The target is an SMI1/KNR4 family protein from Methanobacterium.

Target sequence: MKESYPDQFMVSYENKKKSYLFNLKWEDTHLVLKELSDDQPDMQENITPTASEWLDFWHRMDEIGIWDWYGEYIMTCSDACMEGDEWEIHILYGDVRIESYGANSYPSTFREFVKSLEELTGVVIEFIQED

Starting nanobody, numbered sequentially along the chain: QVKLEESGGGLVQAGRSLRLSCAASEHFSRFAPIGWFRQAPGKERESVAVIDLSERTISYADSVKGRFTISRDNAKKTLYLQMNSLKPEDTAVYYCAAATVKNRDEWSWGQGTQVTVSS

Predicted complex (target, then binder):
Amino acid sequence: MKESYPDQFMVSYENKKKSYLFNLKWEDTHLVLKELSDDQPDMQENITPTASEWLDFWHRMDEIGIWDWYGEYIMTCSDACMEGDEWEIHILYGDVRIESYGANSYPSTFREFVKSLEELTGVVIEFIQED
Amino acid sequence: QVKLEESGGGLVQAGRSLRLSCAASEHFSRFAPIGWFRQAPGKERESVAVIDLSERTISYADSVKGRFTISRDNAKKTLYLQMNSLKPEDTAVYYCAAATVKNRDEWSWGQGTQVTVSS
Repeated sequence: MKESYPDQFMVSYENKKKSYLFNLKWEDTHLVLKELSDDQPDMQENITPTASEWLDFWHRMDEIGIWDWYGEYIMTCSDACMEGDEWEIHILYGDVRIESYGANSYPSTFREFVKSLEELTGVVIEFIQED
Repeated sequence: QVKLEESGGGLVQAGRSLRLSCAASEHFSRFAPIGWFRQAPGKERESVAVIDLSERTISYADSVKGRFTISRDNAKKTLYLQMNSLKPEDTAVYYCAAATVKNRDEWSWGQGTQVTVSS
């Protein structure tokens, strides 16, 4: 374990039905969080998680098996043409990497990933998953 | 620094309705739990209705289930408590309170609004 910070970190989530966009990107020394919604002014904030918070996050990523997620999780348009969400993840941390994209489809541990992001950033992400 | 301000309290006859509002100084995305609490004279503060935004849950005290409804308006940063079929035992000071995602044990509290239900 060399450092607590990622080499690359970008997470994007969009719910088109609710006109909601969440974007989180590592910019050298901090995360830039952007949140866009029809019912609120745009929000942008710099977040600097502590080294301990980053290490907890990476431990959670190992536990959920994020590094083994598929590159794509796509529901066919004939099933999901009414609305939906899209998400995209690009993470490089030392020698592990994940690049994954989804539309209306998710790995089984996606909720745990979203919760981990909330703990890292202190911001609730409006992820809607139908049960 | 979270600031919470309640409004909508007052004197009301039993059986009637009242709606409380709580204006928050921050976007609701900053809160894990946010909700309503009350304290009657001589009693300890008790939870009434709480939304946990991180866990996607809503909980109510047994004594208010079916009569009270908590809701929120993200655009207005306002939490509501709709109180129907009020009873004299609902008489209390009602507080809005919230905690952040990272610090769920440190609640911020409003100043409170008095609700008095007469027979």

Every structure and effect described here comes from a prediction model, and no binding was measured.

## Variant 1

What does p.Val101Lys/p.Lys102Trp do in the nanobody's CDR3? The variant ranks lower than the starting design, which remains the template. Neither can be placed reliably on the target, so contacts cannot explain the difference.

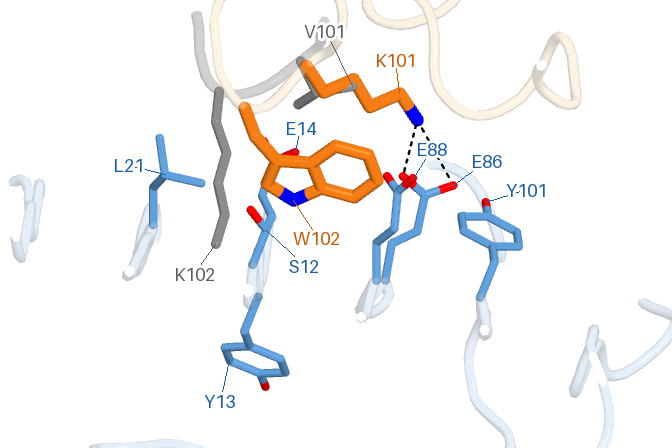
Swaps p.Val101Lys/p.Lys102Trp near target Tyr13, Glu86 and Tyr101, with the old binder laid onto the new pose, old side chains gray, new ones orange and target residues blue. Each close-up shows one of several predicted models, with close polar atoms joined by dashes; only those that persist from model to model count as bonds in the text.

## Variant 2

How does p.Arg30Gly/p.Leu53Tyr, in CDR1 and CDR2, fare? It is inferior by the score, and the template stays. One swap removes a positive side chain and the other adds an aromatic ring, but the pose is still too uncertain to interpret.

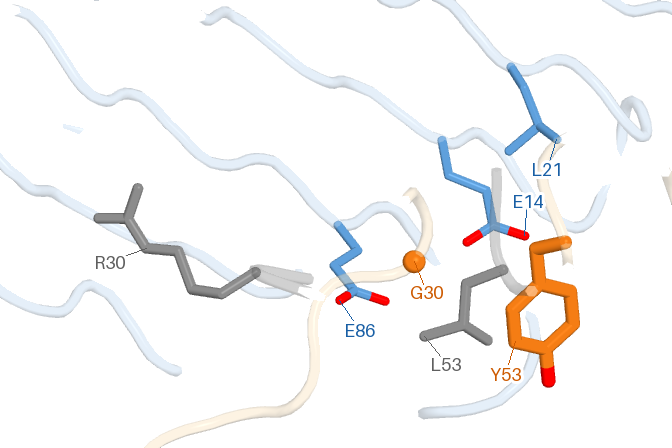
Swaps p.Arg30Gly/p.Leu53Tyr near target Glu14, Leu21 and Glu86, with the old binder laid onto the new pose.

## Variant 3

What follows from p.Phe28Met/p.Ser54Gln, also in CDR1 and CDR2? This variant ranks far higher and becomes the template. A well-defined pose emerges, in which the binder's Gln54 hydrogen-bonds to Glu118 on a target helix. Glutamine may span a gap that serine cannot. Met28 has no lasting contact with the target but could shape CDR1, so neither swap can claim the gain alone.

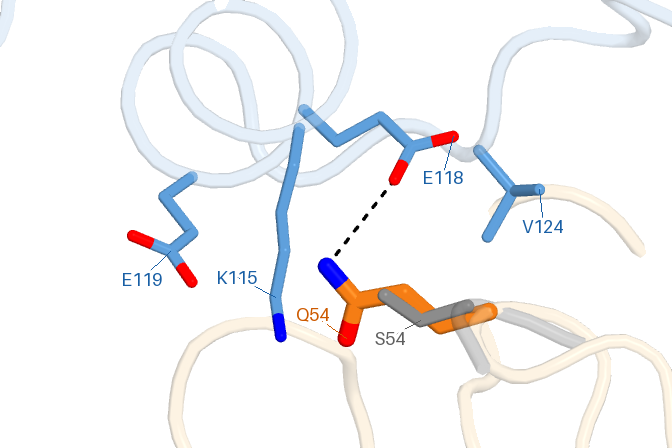
Swap p.Ser54Gln beside target Lys115, Glu118, Glu119 and Val124.

## Variant 4

What is the effect of p.His27Trp/p.Ser29Arg in CDR1? The ranking is essentially unchanged, so the template is kept. His27 lay against target Gln40 and Met43 and hydrogen-bonded to the Pro41 backbone, whereas Trp27 retains only the Met43 contact.

Arg29 preserves serine's backbone hydrogen bond with target Val124, rests against Val123 and forms a salt bridge with Glu35. The binder's framework Arg72 also pairs with target Glu126. Gains and losses may simply cancel.

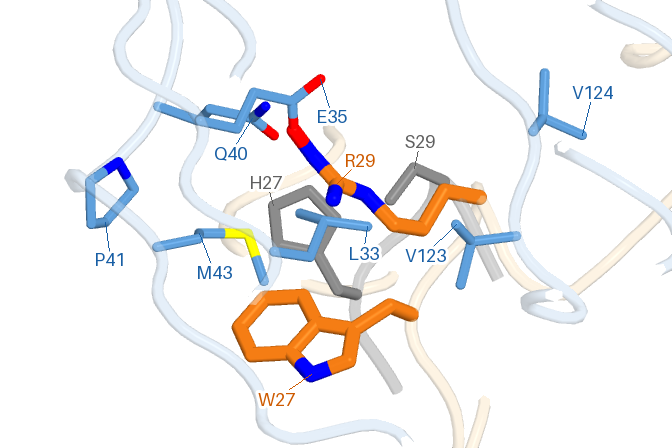
Swaps p.His27Trp/p.Ser29Arg among target Glu35, Gln40, Pro41, Met43 and Val123.

## Variant 5

Where does p.Gln54Asn/p.Lys102Ser, in CDR2 and CDR3, leave the design? It is predicted to weaken binding greatly, and no reliable pose remains. The template's Lys102 forms a salt bridge with target Glu53, hydrogen-bonds to the Leu120 backbone and lies against Thr121 and Gly122. Serine lacks the charge and length for that role, and the shortened amide of Asn54 may fall short of target Glu118.

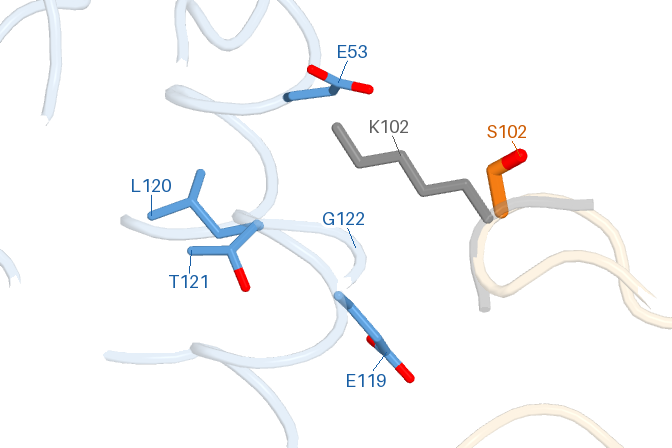
Swap p.Lys102Ser, laid onto the template's pose, near target Glu53, Leu120 and Gly122.

## Variant 6

How does the calculation treat p.Arg30Pro/p.Arg56Asp, in CDR1 and CDR2? The pair is strongly disfavored, and the placement becomes uncertain. Arg30 paired with Glu45 on a target strand and leaned on Val123, while Arg56 hydrogen-bonded to the target's Ile125 backbone. Proline cannot form a salt bridge and restricts the loop, and aspartate brings negative charge toward an acidic surface. Either could explain the drop.

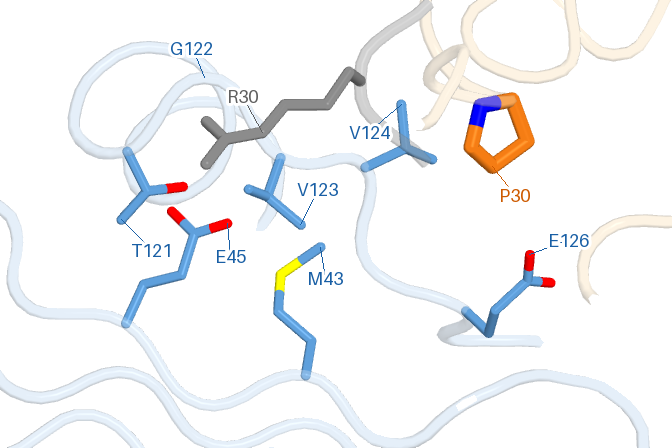
Swap p.Arg30Pro, laid onto the template's pose, near target Met43, Glu45 and Val123.

## Variant 7

What comes of p.Leu53Arg/p.Lys102Asp, in CDR2 and CDR3? It ranks far lower, without a dependable pose. The binder's Leu53 only grazed target Val124, though arginine would put a charge beside that hydrophobic residue. Asp102 reverses the charge that paired with target Glu53, plausibly turning attraction into repulsion.

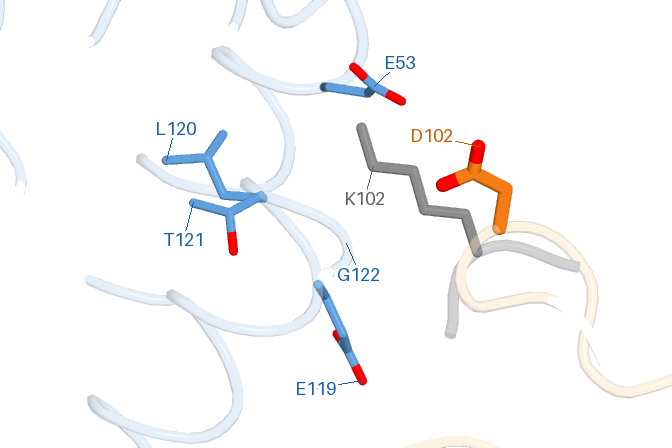
Swap p.Lys102Asp, laid onto the template's pose, near target Glu53, Glu119 and Leu120.

## Variant 8

What is predicted for p.Gln54Arg/p.Val101Asn, in CDR2 and CDR3? The effect is strongly negative, and the model no longer settles on a pose. Arginine might seem a natural partner for target Glu118, but it is longer than glutamine and target Lys115 is nearby. Asn101 puts a polar group where valine sat against target Gly122. The two effects cannot be separated.

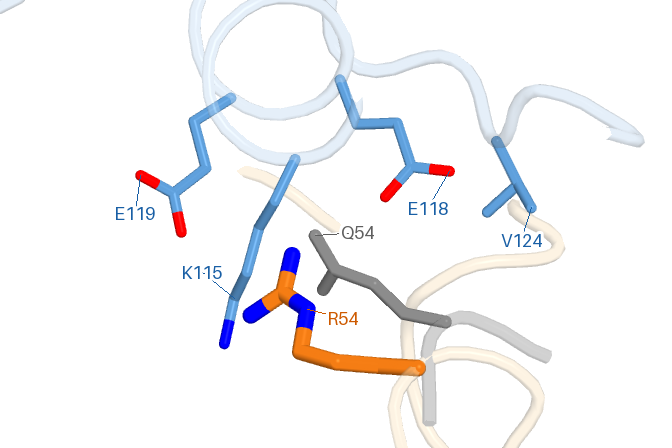
Swap p.Gln54Arg, laid onto the template's pose, near target Lys115, Glu118 and Glu119.

## Variant 9

How does p.His27Trp/p.Val101Tyr, in CDR1 and CDR3, compare with the template? It is far inferior by the score, with no trustworthy placement. Trp27 was tolerated in variant 4, so suspicion falls on Tyr101. Valine fits against target Gly122, which has no side chain, and a large ring may not fit so close to the backbone.

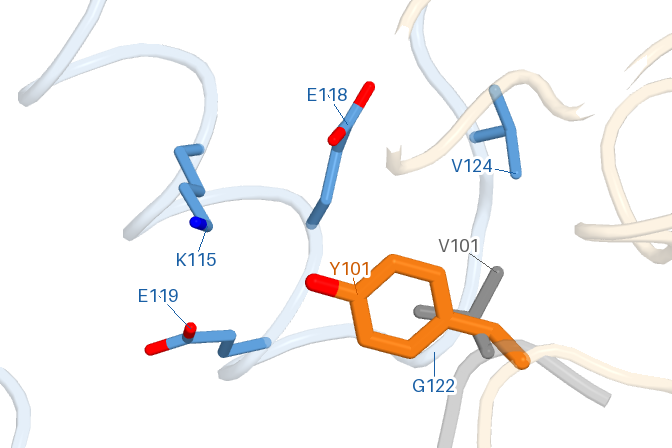
Swap p.Val101Tyr near target Glu118, Gly122 and Val124.

## Variant 10

What happens with p.Gln54His/p.Arg56Lys in CDR2? The variant ranks lower. His54 actually engages more of the target helix than glutamine did, touching Lys115 and hydrogen-bonding to Glu118 and Glu119. Lys56, however, loses arginine's bond to the target's Ile125 backbone and only brushes Glu118 and Val124. That loss may outweigh the additions.

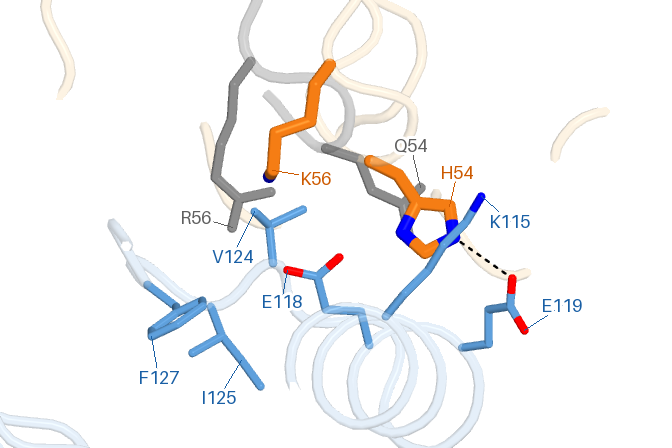
Swaps p.Gln54His/p.Arg56Lys near target Lys115, Glu118, Glu119 and Ile125.

## Variant 11

What does p.Pro33Val/p.Arg56His, in CDR1 and CDR2, bring? Its predicted effect is positive, and it becomes the template. His56 trades arginine's bond to target Ile125 for one to the Phe127 backbone and rests against Ile128. A compact ring that both packs and hydrogen-bonds may suit this loop.

The binder's Val101 now also touches target Glu118. Position 33 makes no persistent contact before or after, though replacing proline could help indirectly.

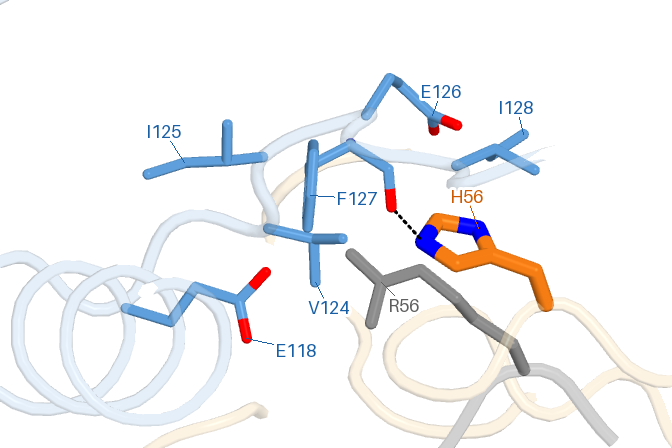
Swap p.Arg56His beside target Ile125, Glu126, Phe127 and Ile128.

## Variant 12

What if p.Gln54Ser/p.His56Arg restores the starting CDR2? The calculation disfavors it heavily. Ser54 loses the hydrogen bond to target Glu118, and Arg56 only skims Glu126 and Phe127, without histidine's backbone bond or Ile128 contact. Met28 and Val33 are still present, which suggests that the CDR2 swaps together matter to the earlier gains.

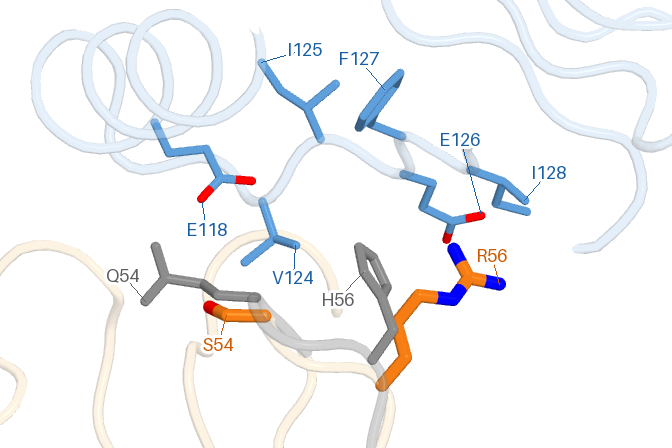
Swaps p.Gln54Ser/p.His56Arg near target Glu118, Val124, Glu126 and Phe127.

## Variant 13

How does p.Phe31Tyr/p.His56Thr, in CDR1 and CDR2, perform? It is predicted to weaken binding. Either ring at position 31 makes only glancing contact with target Val124. Thr56 no longer engages Phe127 or Ile128 on the target, so its shorter reach is the likelier cause.

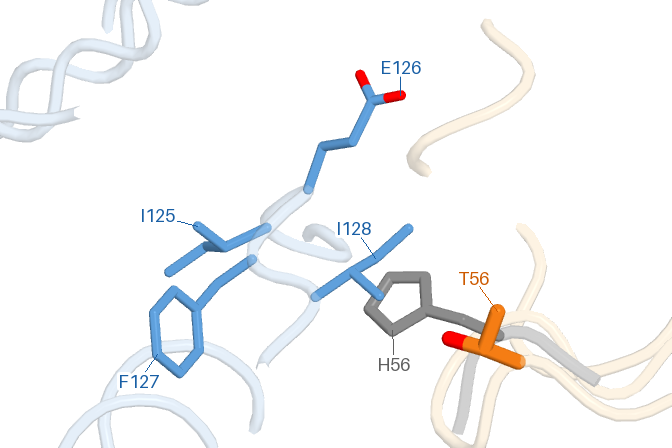
Swap p.His56Thr near target Glu126, Phe127 and Ile128.

## Variant 14

What results from p.Gln54His/p.Val101Arg, in CDR2 and CDR3? The design ranks far lower and loses its defined pose. His54 was compatible with a pose in variant 10, which points toward Arg101. Although arginine complements target Glu118 in charge, it may be too large for valine's place between that residue and Gly122.

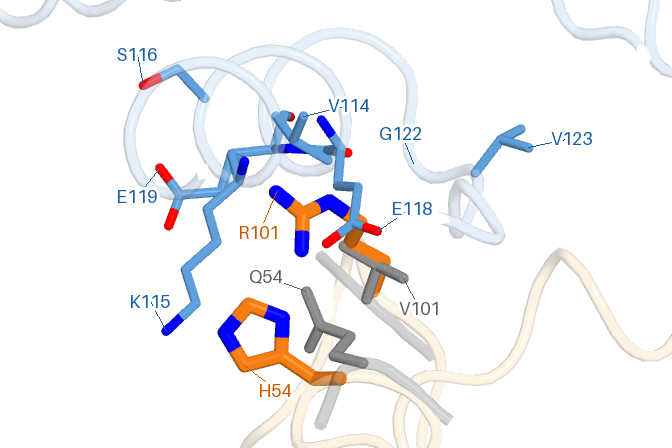
Swaps p.Gln54His/p.Val101Arg, laid onto the template's pose, near target Lys115, Glu118 and Gly122.

## Variant 15

What does p.His27Trp/p.Ser29Tyr do in CDR1? It is superior by the score and becomes the template. Trp27 keeps only the packing against target Pro41, giving up histidine's backbone hydrogen bond and its contacts with Gln40 and Met43. Tyr29 loses serine's bond to target Glu35 but keeps the backbone bond with Val124 and covers Gln40, Met43 and Val123. Its ring plausibly suits this partly hydrophobic patch.

Elsewhere, the binder's framework Asn74 gains packing and a hydrogen bond with target Asp39, and Lys102 bonds to the target's Glu119 backbone.

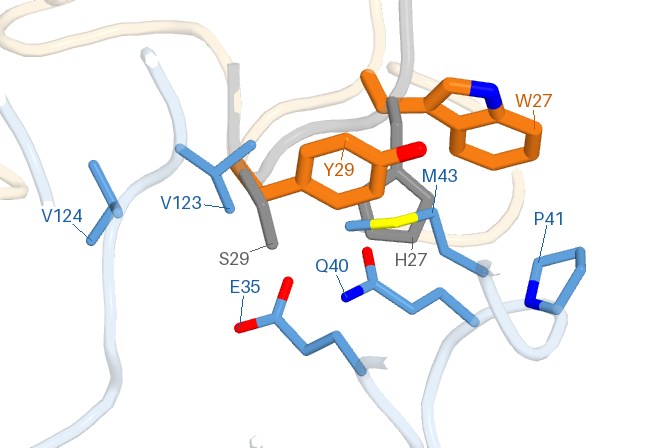
Swaps p.His27Trp/p.Ser29Tyr among target Gln40, Pro41, Met43 and Val123.

## Variant 16

How does p.Arg30Ser/p.Val101Lys, in CDR1 and CDR3, turn out? The predicted effect is sharply negative, leaving the pose unresolved. Ser30 cannot maintain the salt bridge with target Glu45, and Lys101 puts a long, charged chain where valine nestled against target Glu118 and Gly122. Either may be responsible.

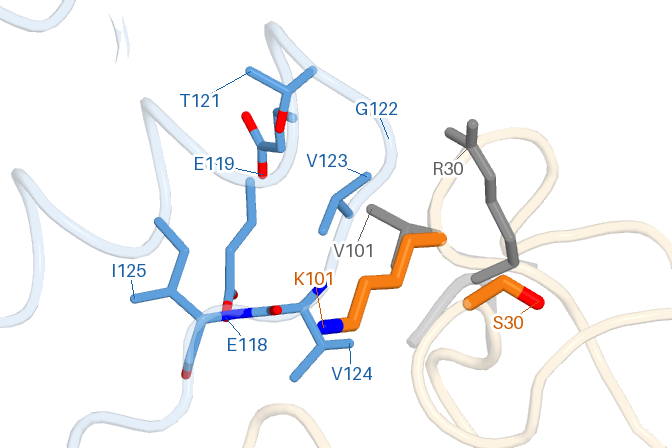
Swaps p.Arg30Ser/p.Val101Lys, laid onto the template's pose, near target Glu118, Gly122 and Val123.

## What the predictions favor

The best design is variant 15, which ranks far above the start and has a confidently modelled interface. It carries p.His27Trp/p.Phe28Met/p.Ser29Tyr/p.Pro33Val/p.Ser54Gln/p.Arg56His.

Final sequence: QVKLEESGGGLVQAGRSLRLSCAASEWMYRFAVIGWFRQAPGKERESVAVIDLQEHTISYADSVKGRFTISRDNAKKTLYLQMNSLKPEDTAVYYCAAATVKNRDEWSWGQGTQVTVSS

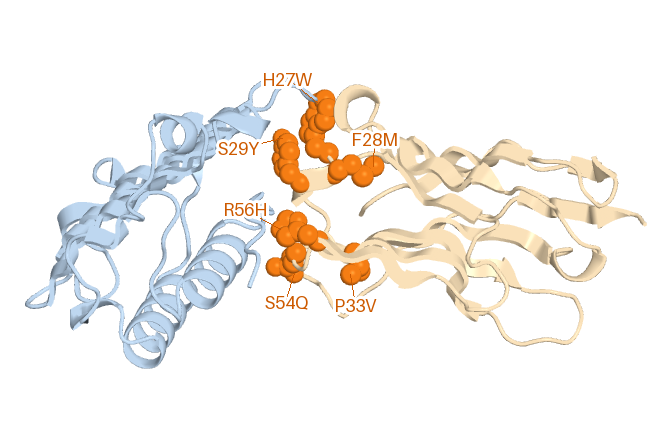
The final complex, with the target pale blue, the binder pale orange and side chains that differ from the start as orange spheres.

Because the swaps came in pairs, individual preferences are inferences. In CDR1, the predictions favor aromatic rings at 27 and 29, against target Pro41, Met43 and Val123, with the backbone of 29 bonded to Val124. Arg30 supplies a positive partner for target Glu45.

In CDR2, they favor Gln54 for its hydrogen bond to target Glu118 and His56 for the loop at Glu126 to Ile128. Leu53 packs against target Val124, and Glu55 pairs with target Lys115. In CDR3, they favor a compact, hydrophobic Val101 against target Gly122, and Lys102 reaching target Glu53 and the backbone at the helix end. The framework contributes through Arg72 to target Glu126, and through Asn74 and Ala75 to target Asp39.

The calculations argue against removing the positive charge at 30 or 102, shortening the side chain at 54, replacing His56 with threonine or arginine, and putting a bulky or polar residue at 101. Although this surface is acidic, no variant that introduced an arginine or lysine ranked higher, so charge appears useful only where the side chain also fits.